Researcher: The surface this nanobody covers, on a bacterial DUF7768 domain-containing protein, takes in the end of a helix, nearby loops and the strand that finishes the chain.

The target sequence is: MKRVFICSPFAGDIERNVEVAKKLCRMAMDQGYAPFAPHLLYPRFVDDHDPQQRSAGISCGLAYMETCSEVWAFTGNGISKGMQQELSHAREIGQTIVEIHEVE

The starting nanobody is: QWQLVESGGGLVQAGGSLRLSCTASGFAVSDVISAWYRQTAGNEREWVAFILTDGSIAYAKSVKGRFTISRDNAKNTVYLQMNSLKPEDTAVYYCATRSPNTGSPDNDHWGQGTPVTVSS

Co-folded model of the target and the binder:
């Protein structure tokens, strides 16, 4: 089963951003991918307001990105700093980036 | 045998509109995930949009706010309404389908393609 990294916003309007991330994960599963969305996992046990903890969470997510076949980047609500780090890493390791602007 | 047949392509001026149709036979479009892809010279096939069995839809950044995918189960047809067309939209457009929840992202059926040319 091919793995896909879900790159979308978290900070800001967290409730909306979580719903978008969940929708992207469901769409990936329906299409036969195994989705990974670090921003649906790491905030449950790391404090995003602590810079060291936030950095550790991002680093863990990037480790899993390296096992994925591609990255789905949701750009319809802008590109956050965390997303910039993820997309930069994806380009560095030569991942295929699929840019999704809108989901309904 | 199972088929997908695209139609509606052609030549259009920039800023114009086209509606592509993809009619299925041998299976119901309501039971599958349907998607549109396009391919320009140079062998890159680009995903454009998909519609899931539950009606959920996603679009690629390149077609931002200009394209609409829809499905008519009674006619067994998937549509791509393309508005505000640009020369960059010039490509051969393909419809494709796959069964949901199979653990594989590979498409099961592909159409033969319908060419779209957008002139300046």

How do they meet?

Modeller: The binder's CDR2 pairs backbone to backbone with that strand, framework residues lie alongside, and all three CDRs reach the helix. Numbering is sequential along each chain, with no antibody scheme. All structures and binding effects here are a prediction model's plausible guesses, not measurements. Each step alters the template, meaning the best design so far.

Researcher: Take phenylalanine 50 to histidine with proline 105 to phenylalanine. In CDR2, Phe50 rests on target Met27 and Gln31; in CDR3, Pro105 rests on target Lys2 and Tyr33. Which binds more strongly, variant or template?

Modeller: The template is predicted to. The variant cannot be placed reliably. Histidine may be too polar beside the methionine, or phenylalanine too large for the proline's spot.

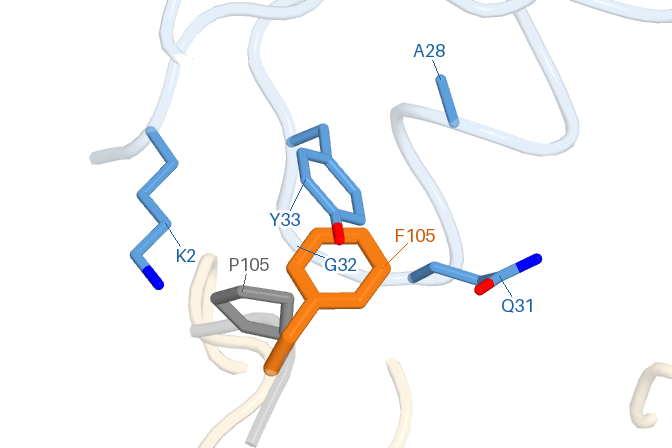
Proline 105 to phenylalanine, overlaid on the template's pose, with the old side chain gray, the new one orange and target residues, including Lys2 and Tyr33, blue. The close-ups each come from a single predicted structure, whose polar contacts are dashed; only those that persist from model to model count as bonds in the text.

Researcher: Ser56 in CDR2 hydrogen bonds to target Lys23. Should I expect serine 56 to tyrosine to leave binding intact, or change it?

Modeller: Expect a change for the worse. No dependable complex emerges, but the long aromatic side chain probably cannot put its hydroxyl where serine does.

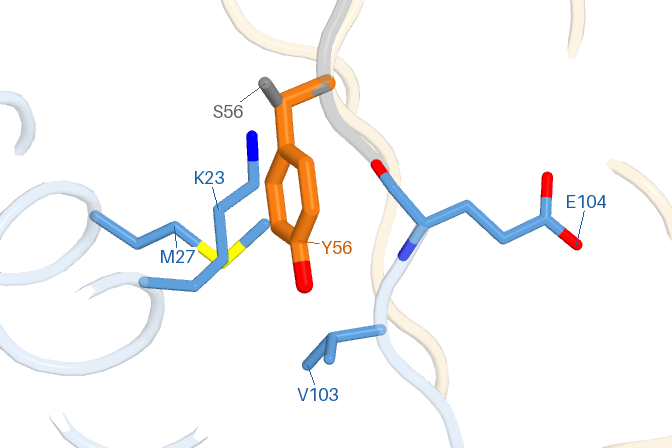
Serine 56 to tyrosine, overlaid on the template's pose near target Lys23 and Glu104.

Researcher: Next are phenylalanine 50 to leucine, over target Met27 and Gln31, and isoleucine 57 to tyrosine, where the CDR2 backbone pairs with target Glu104. True or false: these favor binding.

Modeller: True, by prediction, and this becomes the template. Tyr57 keeps the backbone bond and lays its ring against target Glu102 and Glu104, while Leu50 only grazes the helix. A like-charge approach between binder Asp54 and target Asp30 also disappears. Covering more of the strand may help, though this step cannot divide the credit.

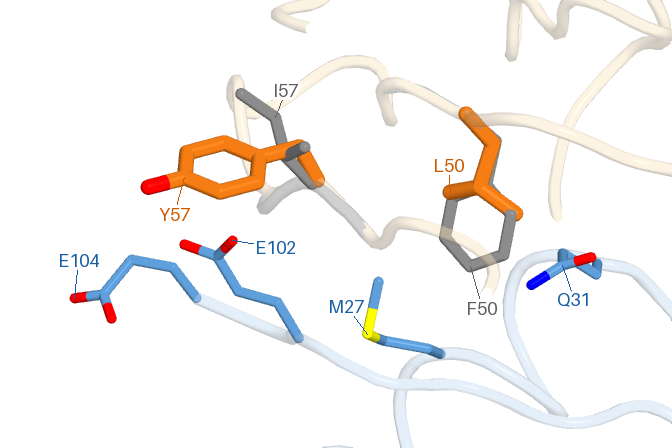
Isoleucine 57 to tyrosine and phenylalanine 50 to leucine, with target Met27, Gln31, Glu102 and Glu104.

Researcher: Rank tyrosine 57 to isoleucine alone, replacing the ring on target Glu102 and Glu104, against the template.

Modeller: The template is computed to bind more strongly, and the variant's placement is uncertain. This isolates Tyr57 as useful, probably because a flat ring covers the glutamates' carbon stems better than a branched chain does.

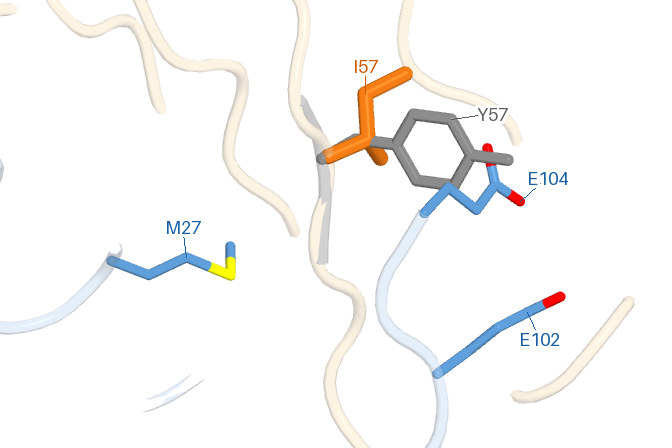
Tyrosine 57 to isoleucine, with target Met27, Glu102 and Glu104.

Researcher: Ile33 in CDR1 sits against target Asp30 and Gln31, and Leu50 skims Met27 and Gln31. Does isoleucine 33 to asparagine with leucine 50 to tyrosine change binding?

Modeller: It changes predicted binding greatly, for the worse, leaving no trustworthy arrangement. Both substitutions bring polar groups against the helix, where burial without a partner could be costly.

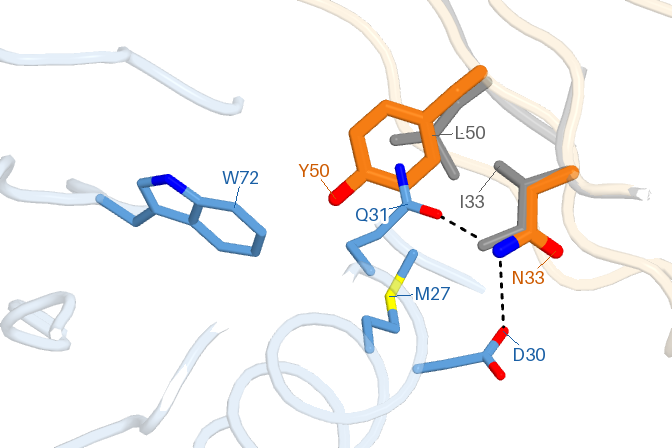
Isoleucine 33 to asparagine and leucine 50 to tyrosine, with target Met27, Asp30, Gln31 and Trp72.

Researcher: Arg98 in CDR3 leans on target Gln31 and hydrogen bonds to it. True or false: arginine 98 to lysine favors binding.

Modeller: True, by a large predicted margin, so it is carried forward. Lys98 still leans on Gln31 and bonds to its backbone, while binder Asn101 gains a hydrogen bond and close contact with target Asp30. Helix ends expose carbonyl oxygens, and lysine's compact amine may reach one more comfortably than arginine's broad guanidinium.

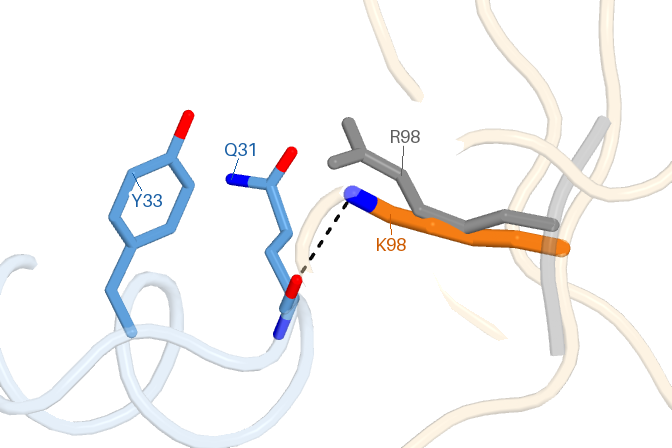
Arginine 98 to lysine, with target Gln31 and Tyr33.

Researcher: Consider tyrosine 57 to aspartate with serine 104 to tyrosine. Tyr57 covers target Glu102 and Glu104; Ser104 in CDR3 brushes target Gln31 and Gly32. Which design binds more strongly?

Modeller: The template, by far, in the predictions. The variant's contacts are unresolved. Aspartate would put negative charge beside two glutamates, and tyrosine could crowd CDR3; either might account for it.

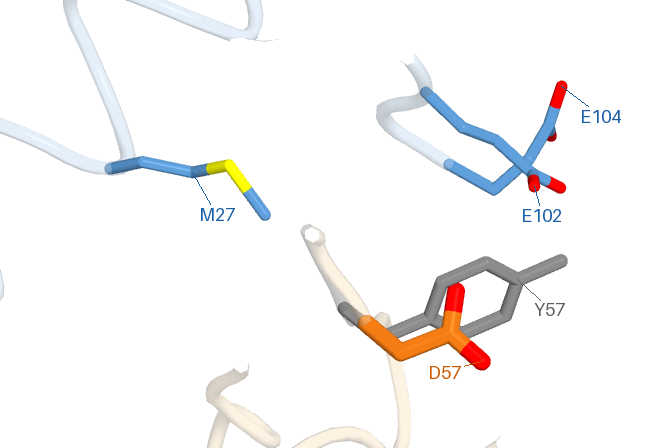
Tyrosine 57 to aspartate, overlaid on the template's pose near target Glu102 and Glu104.

Researcher: What about isoleucine 33 to leucine with leucine 50 to tyrosine? Ile33 meets target Asp30 and Gln31, and Leu50 just reaches Met27 and Gln31. Does binding stay intact?

Modeller: It is modelled as much worse, with no clear docking. Tyr50 now appears in two large losses, which makes its hydroxyl or bulk suspect, but position 33 changes both times, so the blame stays open.

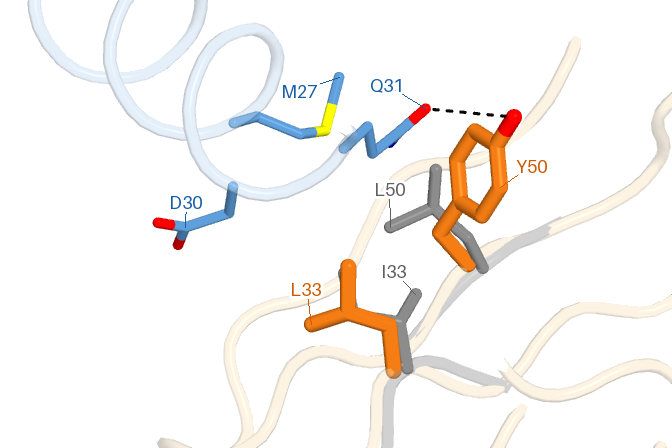
Isoleucine 33 to leucine and leucine 50 to tyrosine, with target Met27, Asp30 and Gln31.

Researcher: Ser104 lightly touches target Gln31 and Gly32, and Pro105 sits on target Lys2 and Tyr33. True or false: serine 104 to proline with proline 105 to alanine favors binding.

Modeller: False; it is expected to disfavor binding heavily. The bound geometry is uncertain, but shifting the proline could reshape CDR3 while removing the ring that meets target Tyr33.

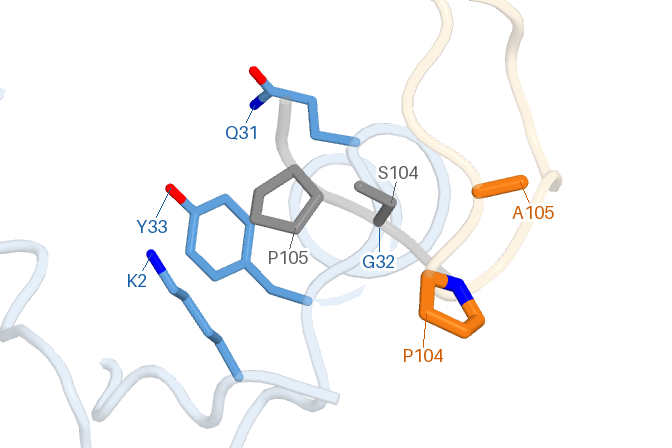
Proline 105 to alanine and serine 104 to proline, overlaid on the template's pose near target Lys2, Gln31, Gly32 and Tyr33.

Researcher: With Lys98 now in the binder, how does tyrosine 57 to isoleucine rank? The ring still lies on target Glu102 and Glu104.

Modeller: The template again has the stronger predicted binding. Ile57 keeps the backbone bond to Glu104 but loses the side-chain contacts, suggesting that the ring adds something beyond strand pairing.

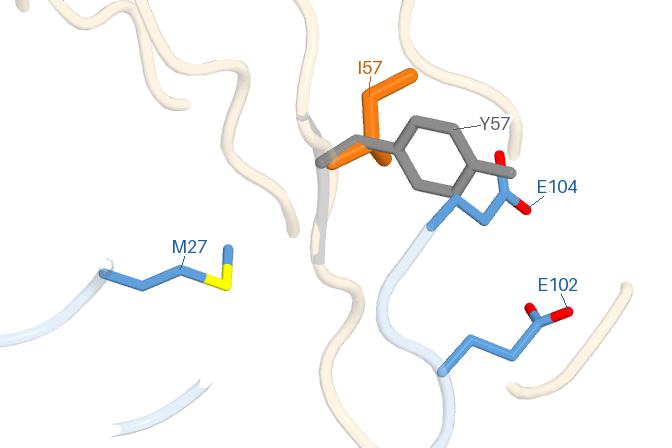
Tyrosine 57 to isoleucine, beside target Met27, Glu102 and Glu104.

Researcher: In this template Ser56 grazes target Glu104. Tyr59 in CDR2 pairs with the backbone of target His101 and Glu102 and rests on the latter. Would serine 56 to threonine with tyrosine 59 to arginine change binding?

Modeller: Yes, for the worse, as modelled. Thr56 presses on Glu104, and Arg59 keeps tyrosine's contacts while adding a salt bridge to Glu102. However, binder Tyr57 loses its contact with that glutamate. An exposed salt bridge may be too little compensation.

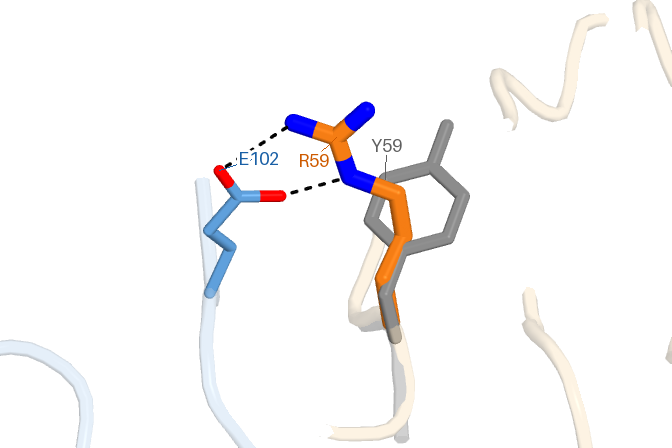
Tyrosine 59 to arginine, with target Glu102.

Researcher: Leu52 in CDR2 lies against target Met27, and Ser104 skims target Gln31 and Gly32. True or false: leucine 52 to valine with serine 104 to arginine favors binding.

Modeller: False; computed binding is far poorer, without a credible complex. Valine may fall short of the methionine, and arginine may not fit where serine does.

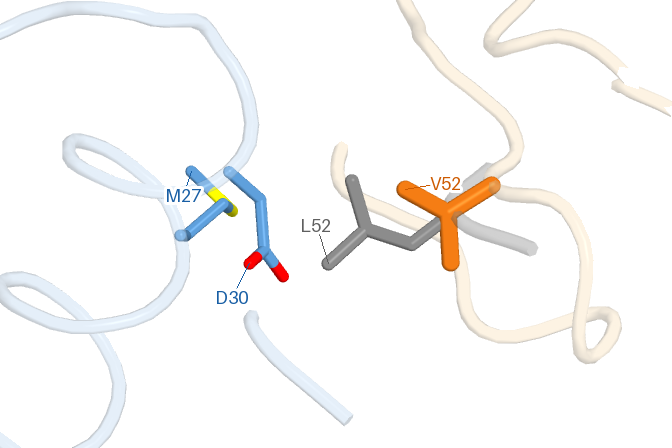
Leucine 52 to valine, with target Met27 and Asp30.

Researcher: Rank leucine 50 to phenylalanine with asparagine 107 to tyrosine. Leu50 hardly reaches target Met27 and Gln31, and Asn107 in CDR3 has no lasting target contact.

Modeller: The variant is predicted to be stronger and becomes the template. Phe50 fits against target Met27, Gln31 and Trp72, and Tyr107 hydrogen bonds to Gln31. Binder Lys98 and Asn101 keep only their bonds to the target backbone. Both larger side chains plausibly close gaps, though neither is isolated.

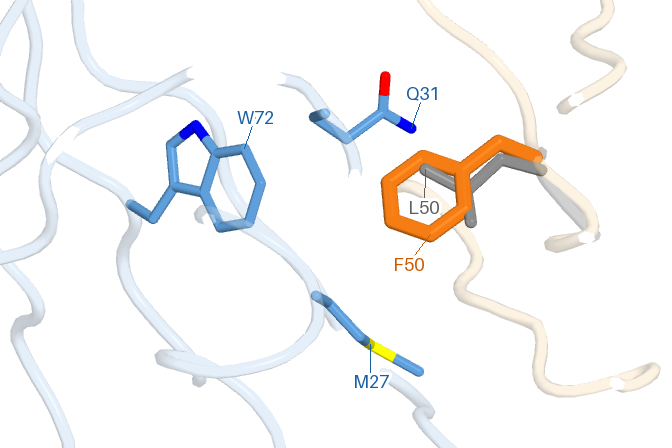
Leucine 50 to phenylalanine, with target Met27, Gln31 and Trp72.

Researcher: Gly103 in CDR3 brushes target Met1 and Gly32. Should glycine 103 to leucine leave binding intact, or change it?

Modeller: Leave it intact: the predictions are about equal, and the template keeps glycine. Leu103 settles against Met1, but that contact brings no evident gain, perhaps because a chain end is mobile.

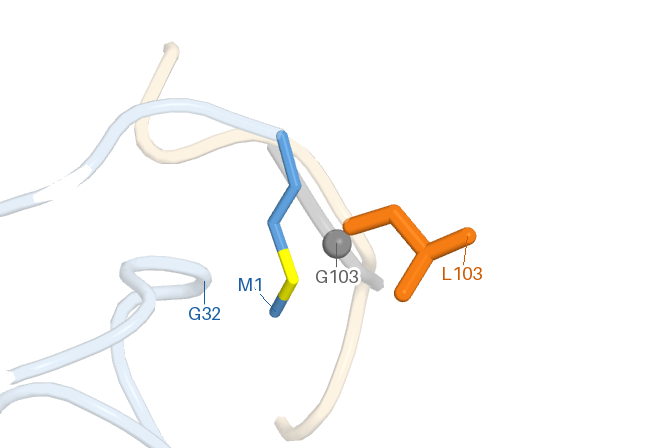
Glycine 103 to leucine, with target Met1 and Gly32.

Researcher: Leu52 now contacts target Met27 and Asp30, and Lys98 bonds to the target's Gln31 backbone. True or false: leucine 52 to methionine with lysine 98 to serine favors binding.

Modeller: False; the predicted loss is large, and the binder finds no definite position. Serine is probably too short for lysine's bond, and flexible methionine may sit less snugly than leucine.

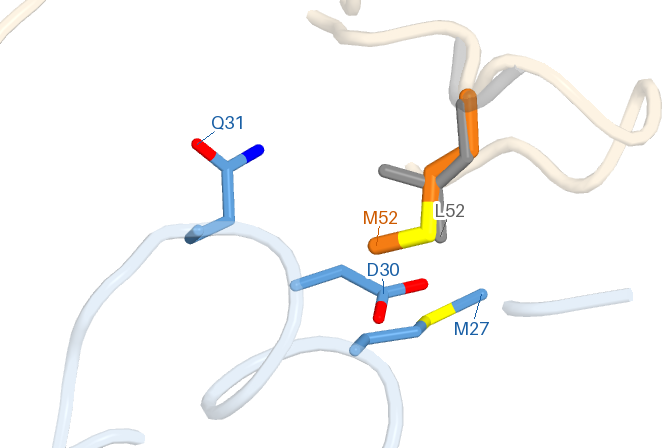
Leucine 52 to methionine, overlaid on the template's pose near target Met27, Asp30 and Gln31.

Researcher: Here Ser56 hydrogen bonds to target Lys23, and Tyr107 to target Gln31. How does serine 56 to isoleucine with tyrosine 107 to glutamate rank?

Modeller: The template is expected to bind far more strongly. The variant's contacts cannot be read reliably, but isoleucine has no hydroxyl to offer, and glutamate could be repelled by this acidic surface.

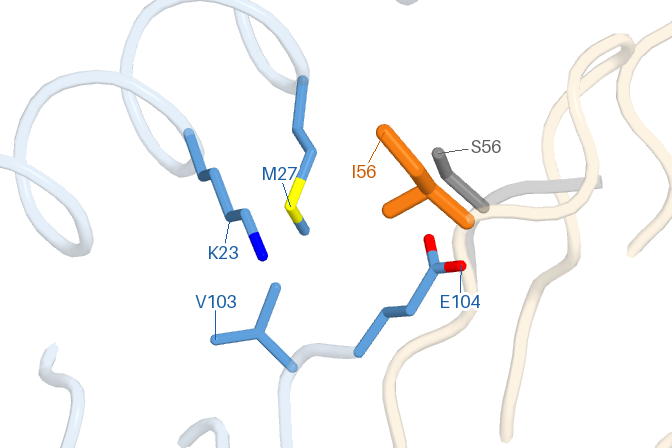
Serine 56 to isoleucine, with target Lys23, Met27, Val103 and Glu104.

Researcher: Does leucine 52 to valine alone, where leucine rests on target Met27 and Asp30, change binding?

Modeller: Yes, predicted binding becomes much worse. Val52 loses Met27 and only skims Asp30. Valine is shorter and branches nearer the backbone, so reach and shape seem to matter here as well as hydrophobicity.

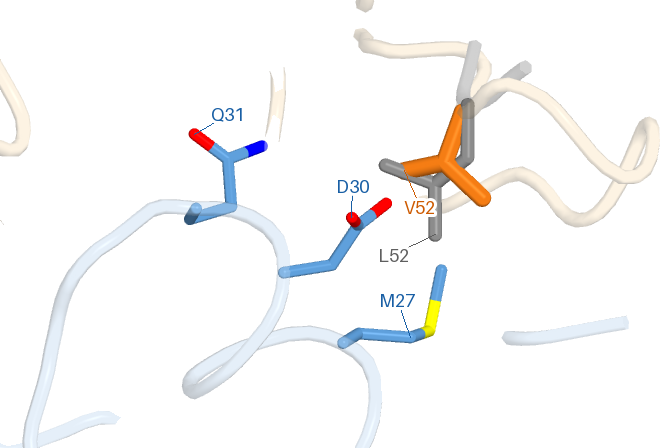
Leucine 52 to valine, with target Met27, Asp30 and Gln31.

Researcher: Which design is best overall?

Modeller: The template carrying isoleucine 57 to tyrosine, arginine 98 to lysine and asparagine 107 to tyrosine, with Phe50 as at the start. It is predicted to bind far better than the starting nanobody, through a confidently modelled interface.

Its sequence is: QWQLVESGGGLVQAGGSLRLSCTASGFAVSDVISAWYRQTAGNEREWVAFILTDGSYAYAKSVKGRFTISRDNAKNTVYLQMNSLKPEDTAVYYCATKSPNTGSPDYDHWGQGTPVTVSS

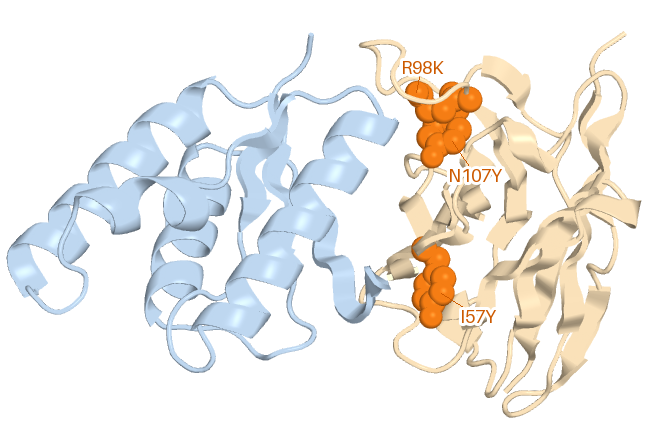
The whole final complex, with the target pale blue, the binder pale orange and side chains that differ from the start as orange spheres.

Researcher: What does this target want from a binder?

Modeller: Along the strand, the predictions favor backbone pairing through binder positions 57 and 59, with tyrosines lying on target Glu104 and Glu102. In the framework, Trp47 covers target Val98 and Ile100, Lys61 forms a salt bridge with target Glu99, and Lys64 meets target His101, though no step varies these.

At the helix, they favor nonpolar side chains with enough reach: Ile33, Phe50 and especially Leu52, over target Met27, Asp30 and Gln31. Around these they favor lysine at 98 for the target's Gln31 backbone, tyrosine at 107 for the same residue, a small serine at 56 and proline at 105.

They disfavor valine at 52, isoleucine at 57, tyrosine at 56 and arginine at 98, each compared singly. Paired substitutions give less certain warnings against polar rings at 50, acids at 57 or 107, and disturbing Ser104 or Pro105. An added contact, even a salt bridge, need not improve predicted binding, particularly when a neighbor loses its own.